# Side-chain swaps in a minibinder against a bacterial YCII-related protein

This site on a bacterial YCII-related domain-containing protein posed a problem of mixed chemistry. Its largely helical surface placed glutamates and arginines beside alanines and other nonpolar residues, so a binder had to cover greasy patches while accommodating charges that are costly to take out of water.

Target sequence: MFIVILNYTAPLDEIDRHLEAHNTWLEENFAAGHFIASGRQDPRTGGLILARANDREELGRILARDPFGRNKVATHTVIDWRPSRASAESQWLLQP

Starting minibinder, 92 residues: GYEAILAQYSPLQQARLKLLARVVFRALRMRRREAGRNPDAPLDAAEMAAILEDRAQVAEEDGQPILRDYFRILLEFSDGDLVDFVRAFGSQ

Co-folded model of the target and the binder:
């Protein structure tokens, strides 16, 4: 499992110009089952995506399509994360 | 109608198809704007099919066969079913 941190590198008005395309990319990857959750950081300096992929190479191909990265208004930091504990209602997160 | 097609799929699969209706709707509007056309013109099945074909091809090239297959499910809709489906769920 992966945690993807989006780090904004442009002013928020420039981020907002690409937001519709970015949200479209997010929704495709939610529909594909790759994205589990996503959210905006507070303060609004970036975002976070909880993602599944077979490996880092597959995730890299997915992230390469992010309009924020393609338009150079954000960068991605990827953390390879293996959850070992979860609440009773979230045990499904522990499956590979 | 599209409801009969959706009934063949699990609730999770139906939710994913509805998310892709939003993808198609947004992509249609973005492509129209880029071409200097009215993004609010009536939904056109041929334009949406072209988007679906392009997105399925990209998904295949990127090694995302599940996403490709969901786009292909929408391509199996008749023109009328596709328009009705995207009208129902695309602007949500």
């Amino acid at each position: 499992m992966f945690i993807v941190i989006l780090n904004y590198t442009a002013p928020l008005d420039e981020i907002d110009r690409h937001l519709e395309a970015h949200n479209t990319w997010l929704e495709e990857n939610f529909a594909a089952g790759h994205f589990i959750a996503s959210g905006r950081q507070d303060p609004r300096t970036g975002g976070l995506i909880l993602a599944r992929a077979n490996d880092r190479e597959e995730l890299g191909r997915i992230l390469a399509r992010d309009p924020f990265g393609r338009n150079k208004v954000a960068t991605h930091t990827v953390i390879d994360w293996r959850p070992s504990r979860a609440s009773a209602e979230s045990q499904w997160l522990l499956q590979p | 109608g599209y409801e009969a097609i959706l009934a063949q799929y699990s609730p999770l699969q139906q939710a994913r198809l509805k998310l892709l209706a939003r993808v198609v709707f947004r992509a249609l509007r973005m492509r129209r704007r880029e071409a200097g056309r009215n993004p609010d013109a009536p939904l056109d099945a041929a334009e949406m099919a072209a988007i679906l074909e392009d997105r399925a091809q990209v998904a295949e090239e990127d090694g995302q066969p599940i996403l490709r297959d969901y786009f292909r499910i929408l391509l199996e809709f008749s023109d009328g079913d596709l328009v009705d489906f995207v009208r129902a769920f695309g602007s949500q």

All structures, and all gains or losses in binding, were computed rather than measured. Each round made one swap in the parent sequence, meaning the best binder so far.

## Round 1: L19→A

L19→A scored below the parent sequence. On binder helix 2, leucine had rested against the target's F30 and A31, whereas the alanine variant could not be placed reliably. A methyl group was probably too short to cover this nonpolar patch, and leucine stayed.

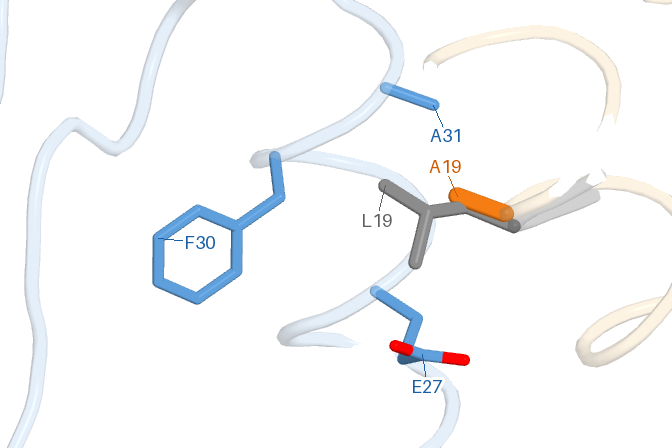
L19→A beside target E27, F30 and A31, with the old side chain gray, the new one orange and target residues blue. These views use one predicted model apiece and draw its polar contacts as dashes; a bond that most other predictions lack is treated as absent in the text.

## Round 2: L67→Y

L67→Y fell far below the parent sequence and was dropped. This leucine on binder helix 4 had packed against target E28 and A32. With tyrosine, the binding arrangement became uncertain, suggesting that a rigid ring with a polar tip fitted the space poorly.

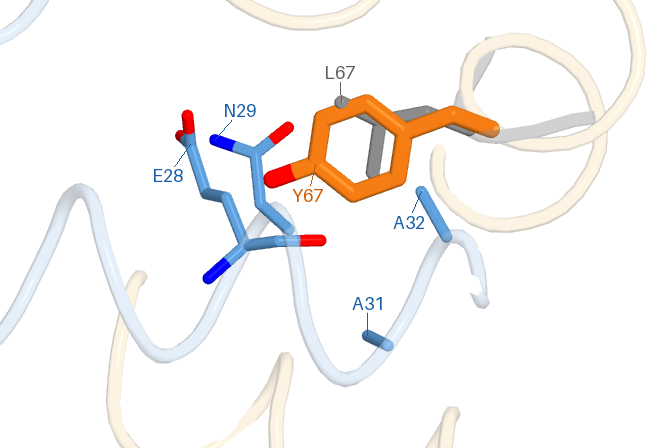
L67→Y laid onto the earlier design's pose, near target E28, N29, A31 and A32.

## Round 3: L67→W

The swap L67→W also scored far below the parent sequence. No dependable model of the complex emerged to show what replaced leucine's packing on target E28 and A32. Both aromatics outsize leucine, making crowding a plausible shared cause. Leucine was retained.

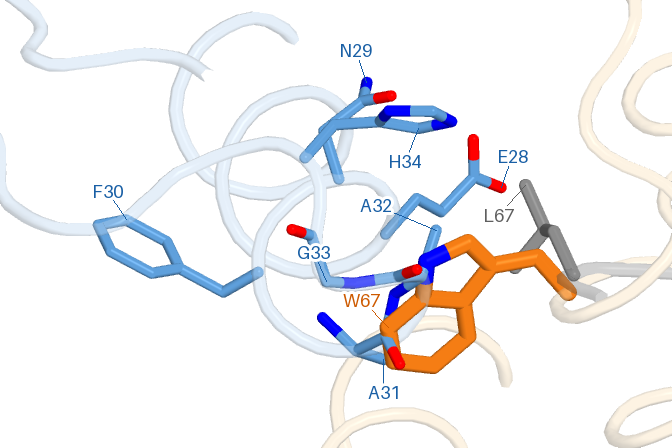
L67→W superimposed on the earlier design's pose, with target residues E28 through H34.

## Round 4: R55→A

With R55→A, the design dropped below the parent sequence. Arginine on binder helix 3 had formed a salt bridge with target E28, while alanine made no lasting contact. The glutamate apparently benefited from that positive partner, which remained in place.

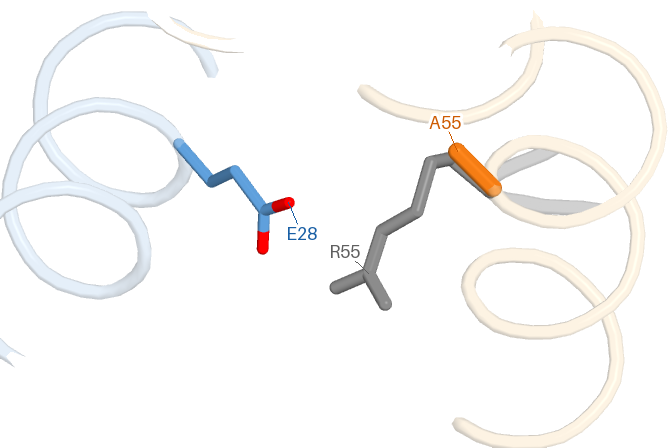
R55→A shown with target E28.

## Round 5: D62→L

D62→L scored below the parent sequence and was set aside. On binder helix 3, D62 had made a backbone hydrogen bond to target R61 and a salt bridge with target R65. The variant's placement was uncertain, but leucine cannot pair with a charge, which may explain the loss.

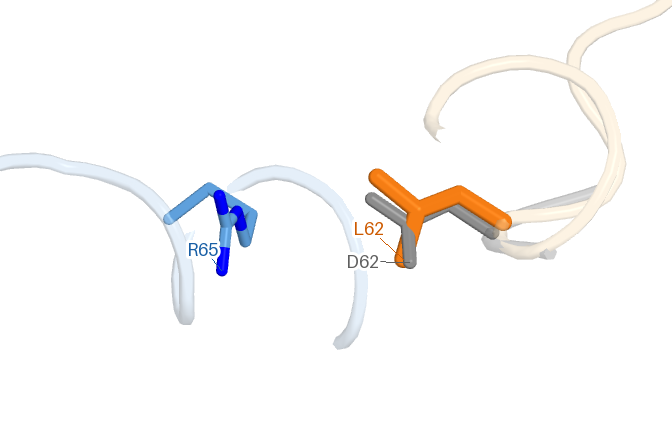
D62→L next to target R65.

## Round 6: V58→R

V58→R scored above the parent sequence and was carried forward. Valine on binder helix 3 had only grazed target R65. Arginine packed against that residue and formed a salt bridge with target E28, gains that seemingly outweighed bringing its positive charge close to that of R65.

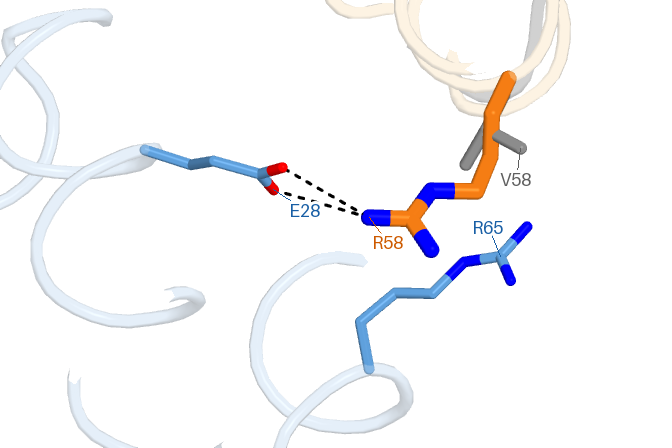
V58→R with target E28 and R65.

## Round 7: I66→L

I66→L came out about level with the parent sequence, so isoleucine stayed. Either side chain merely brushed target A32 from binder helix 4, and moving a branch point probably mattered little at so marginal a contact.

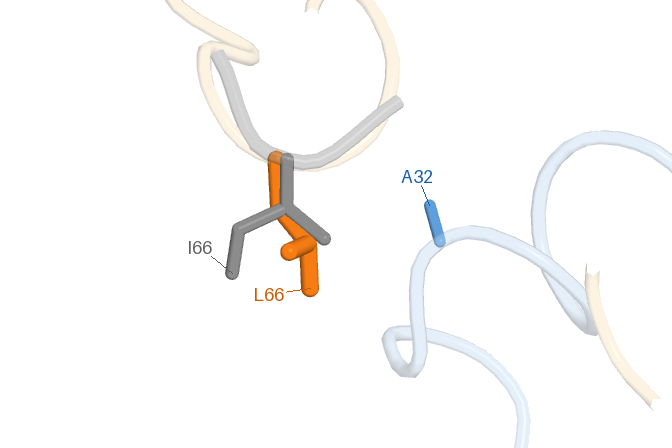
I66→L near target A32.

## Round 8: R58→E

R58→E put the design far below the parent sequence. Glutamate still packed against target R65 and turned the like-charge encounter into a salt bridge, but the bridge to target E28 disappeared. Pairing with E28 appeared to matter more, and an acid here may also have repelled it. Arginine was kept.

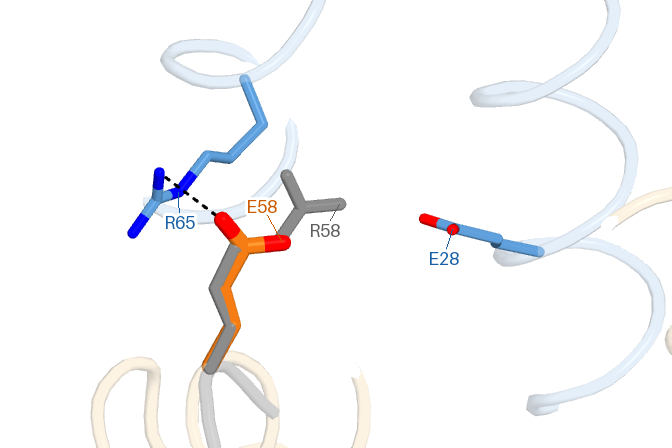
R58→E alongside target E28 and R65.

## Round 9: L19→I

L19→I roughly tied with the parent sequence and was not adopted. Isoleucine preserved the contact with target A31 while exchanging target F30 for E27. Taken with the alanine result, this suggested that nonpolar bulk counted for more than exact shape.

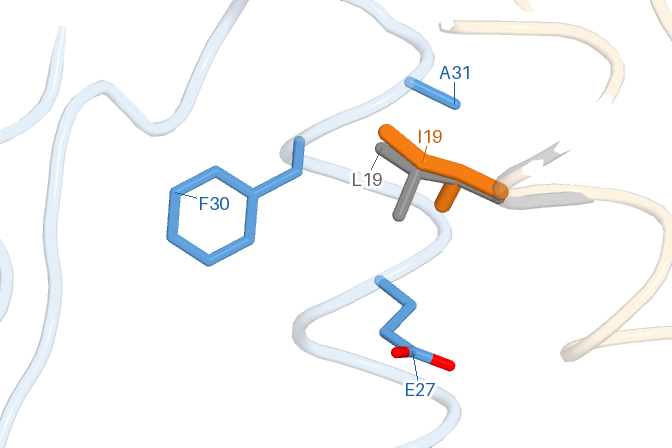
L19→I with target E27, F30 and A31.

## Round 10: F71→Y

F71→Y lifted the design above the parent sequence and was kept alongside R58. The ring on binder helix 4 still lay against target E28, and its new hydroxyl added a hydrogen bond, plausibly helping to satisfy that carboxylate.

Elsewhere, binder R26 gained packing on target E20 and a hydrogen bond to target T24, and binder D62 packed against target R65. Binder L19, V23 and M30 lost contact with target A31, E27 and A21, respectively, so the effect may not have been purely local.

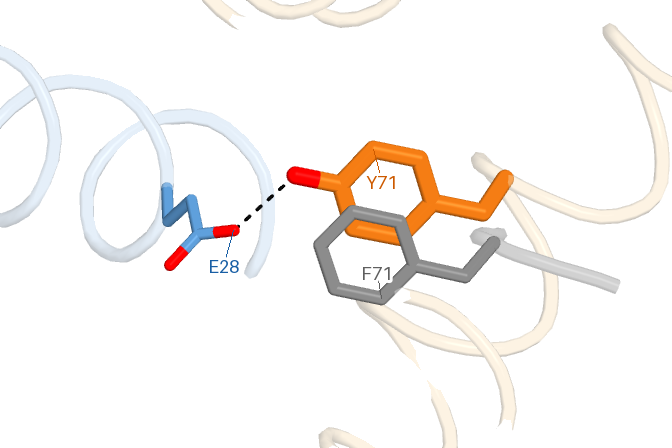
F71→Y beside target E28.

## Round 11: L67→W

Repeated with R58 and Y71 in the binder, L67→W again landed far below the parent sequence. Leucine had been lying against target E28, and tryptophan left no trustworthy bound structure. The intervening swaps had apparently made no room for it, and leucine remained.

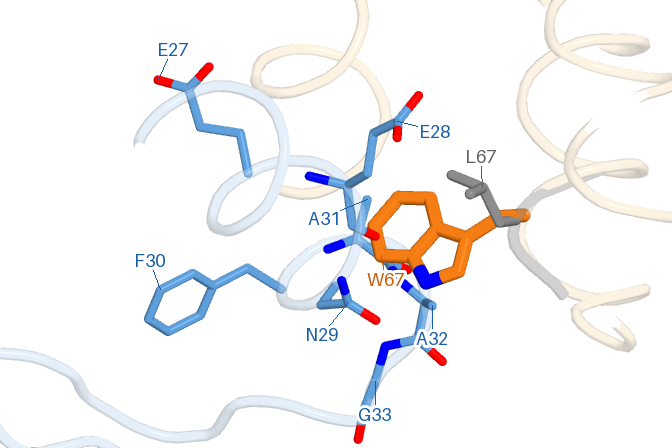
L67→W overlaid on the earlier design's pose, with target residues E27 through G33.

## Round 12: I66→M

I66→M scored on a par with the parent sequence and was not kept. Isoleucine by now packed against target A32, whereas methionine found no consistent partner, suggesting that this contact was dispensable. The surrounding contact shifts from round 10 also reversed.

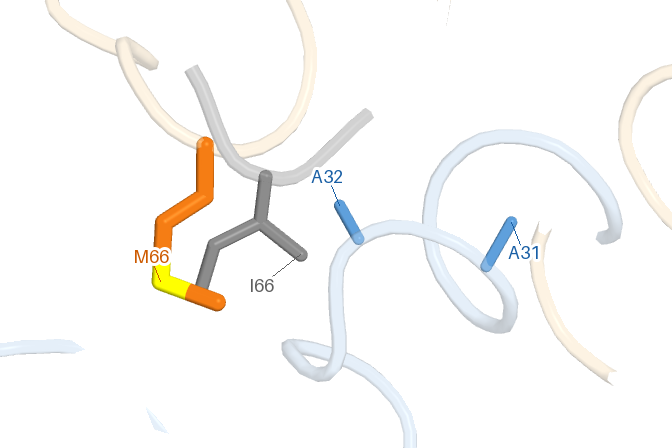
I66→M near target A31 and A32.

## Round 13: Y71→K

Y71→K scored far below the parent sequence, leaving tyrosine in place. Lysine formed a salt bridge with target E28 but gave up the ring's packing and the hydroxyl's hydrogen bond. Binder L20 also lost contact with E28, and most surrounding shifts from round 10 reversed. This position seemed to need an aromatic surface more than a charge.

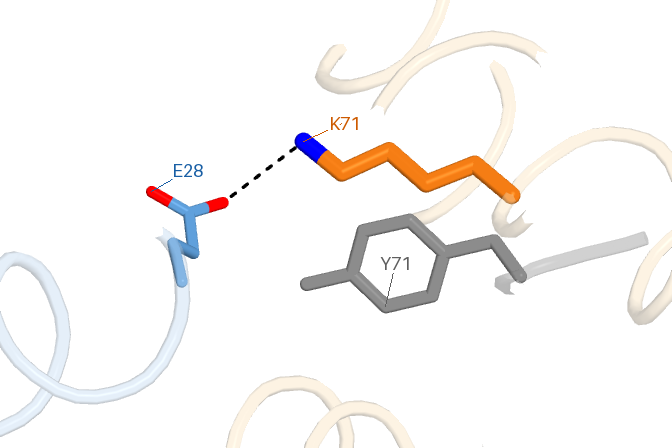
Y71→K shown with target E28.

## Round 14: Q64→F

Q64→F rose above the parent sequence and was carried forward. In a binder loop, glutamine had hydrogen-bonded to target N29. Phenylalanine instead settled against target H34, E58, R61 and I62, probably burying more nonpolar surface, since even charged residues offer hydrocarbon stems.

Binder L19, V23 and M30 regained the contacts lost in round 10, while binder R26 lost those it had gained, and binder L20 parted from target E28.

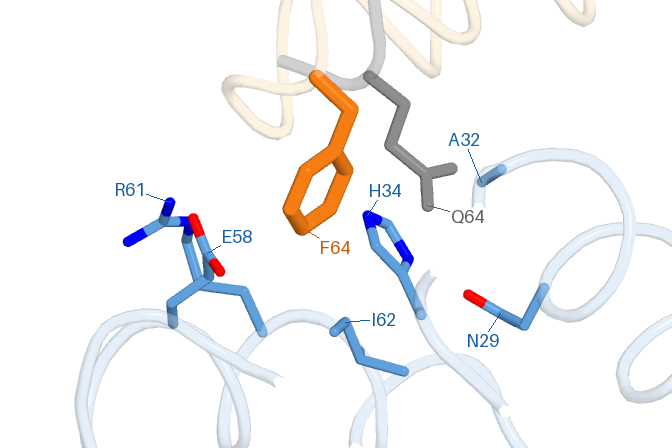
Q64→F among target N29, A32, H34, E58, R61 and I62.

## Round 15: F77→W

F77→W left the design about even with the parent sequence and was not retained. Neither ring at this binder loop position engaged the target consistently, which likely explained the indifference.

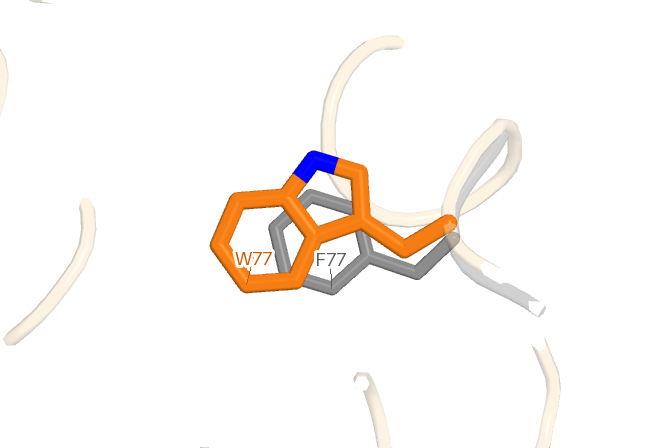
F77→W, with no target residue near enough to draw.

## Round 16: R55→N

The R55→N variant scored below the parent sequence. Short, neutral asparagine only skimmed target E28, where arginine had made a salt bridge. As with alanine, lost reach and charge were the likely cause, even with binder R58 now paired to the same glutamate. Arginine stayed.

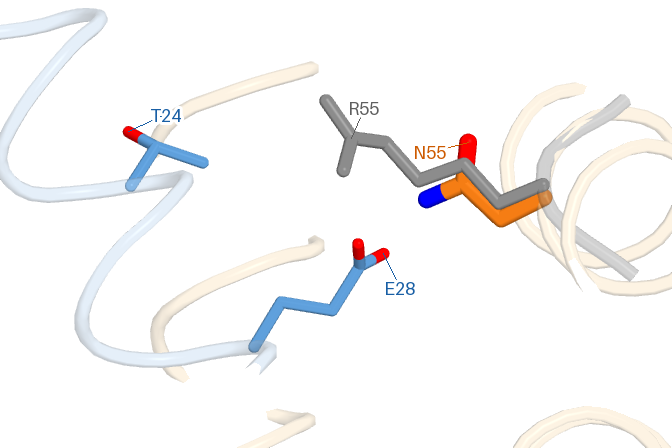
R55→N near target T24 and E28.

## Round 17: F64→I

F64→I came in below the parent sequence and was discarded. Isoleucine held on to target H34 but lost E58, R61 and I62. Being nonpolar was apparently not enough without the ring's breadth and reach.

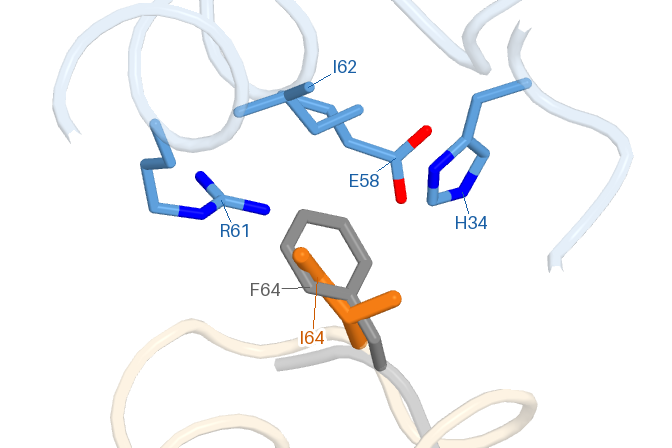
F64→I with target H34, E58, R61 and I62.

## The combined design: V58→R/Q64→F/F71→Y

The best design carried V58→R/Q64→F/F71→Y. It scored far above the starting sequence, and its interface was predicted with confidence.

Final sequence: GYEAILAQYSPLQQARLKLLARVVFRALRMRRREAGRNPDAPLDAAEMAAILEDRAQRAEEDGFPILRDYYRILLEFSDGDLVDFVRAFGSQ

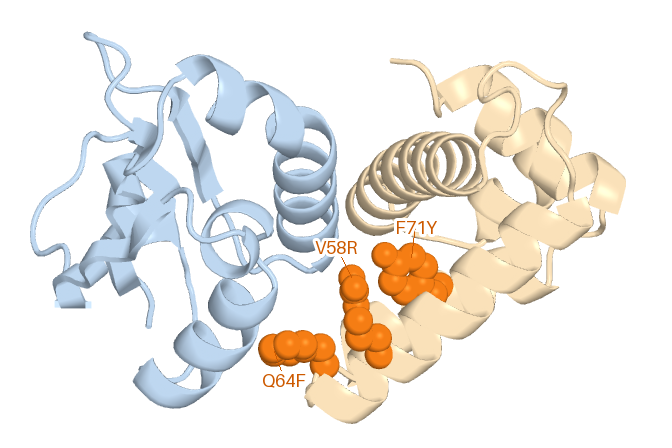
The final complex, with the target pale blue, the binder pale orange and the side chains changed by V58→R/Q64→F/F71→Y as orange spheres.

## What the predictions favored

The modelled interface centered on target E28, and the predictions favored surrounding it with different kinds of partner. Binder positions 55 and 58 did best with arginines long enough to form salt bridges, position 71 with a tyrosine that both packed and hydrogen-bonded, and position 67 with a compact leucine lying against target E28 and A32.

Nearby, they favored a broad aromatic ring at binder position 64, spanning target H34, E58, R61 and I62, and aspartate at position 62, paired with target R65. Binder position 19 accepted leucine or isoleucine against target A31. Binder R22 and R33 formed salt bridges with target E27 and E20, respectively, but their importance went untested. Positions 66 and 77 tolerated the swaps tried.

The predictions argued against large aromatics at binder position 67, alanine at 19, short neutral residues at 55, leucine at 62 and a smaller branched side chain at 64. They also strongly disfavored glutamate at 58 and lysine at 71, each of which made a salt bridge at the expense of apparently more valuable contacts with target E28.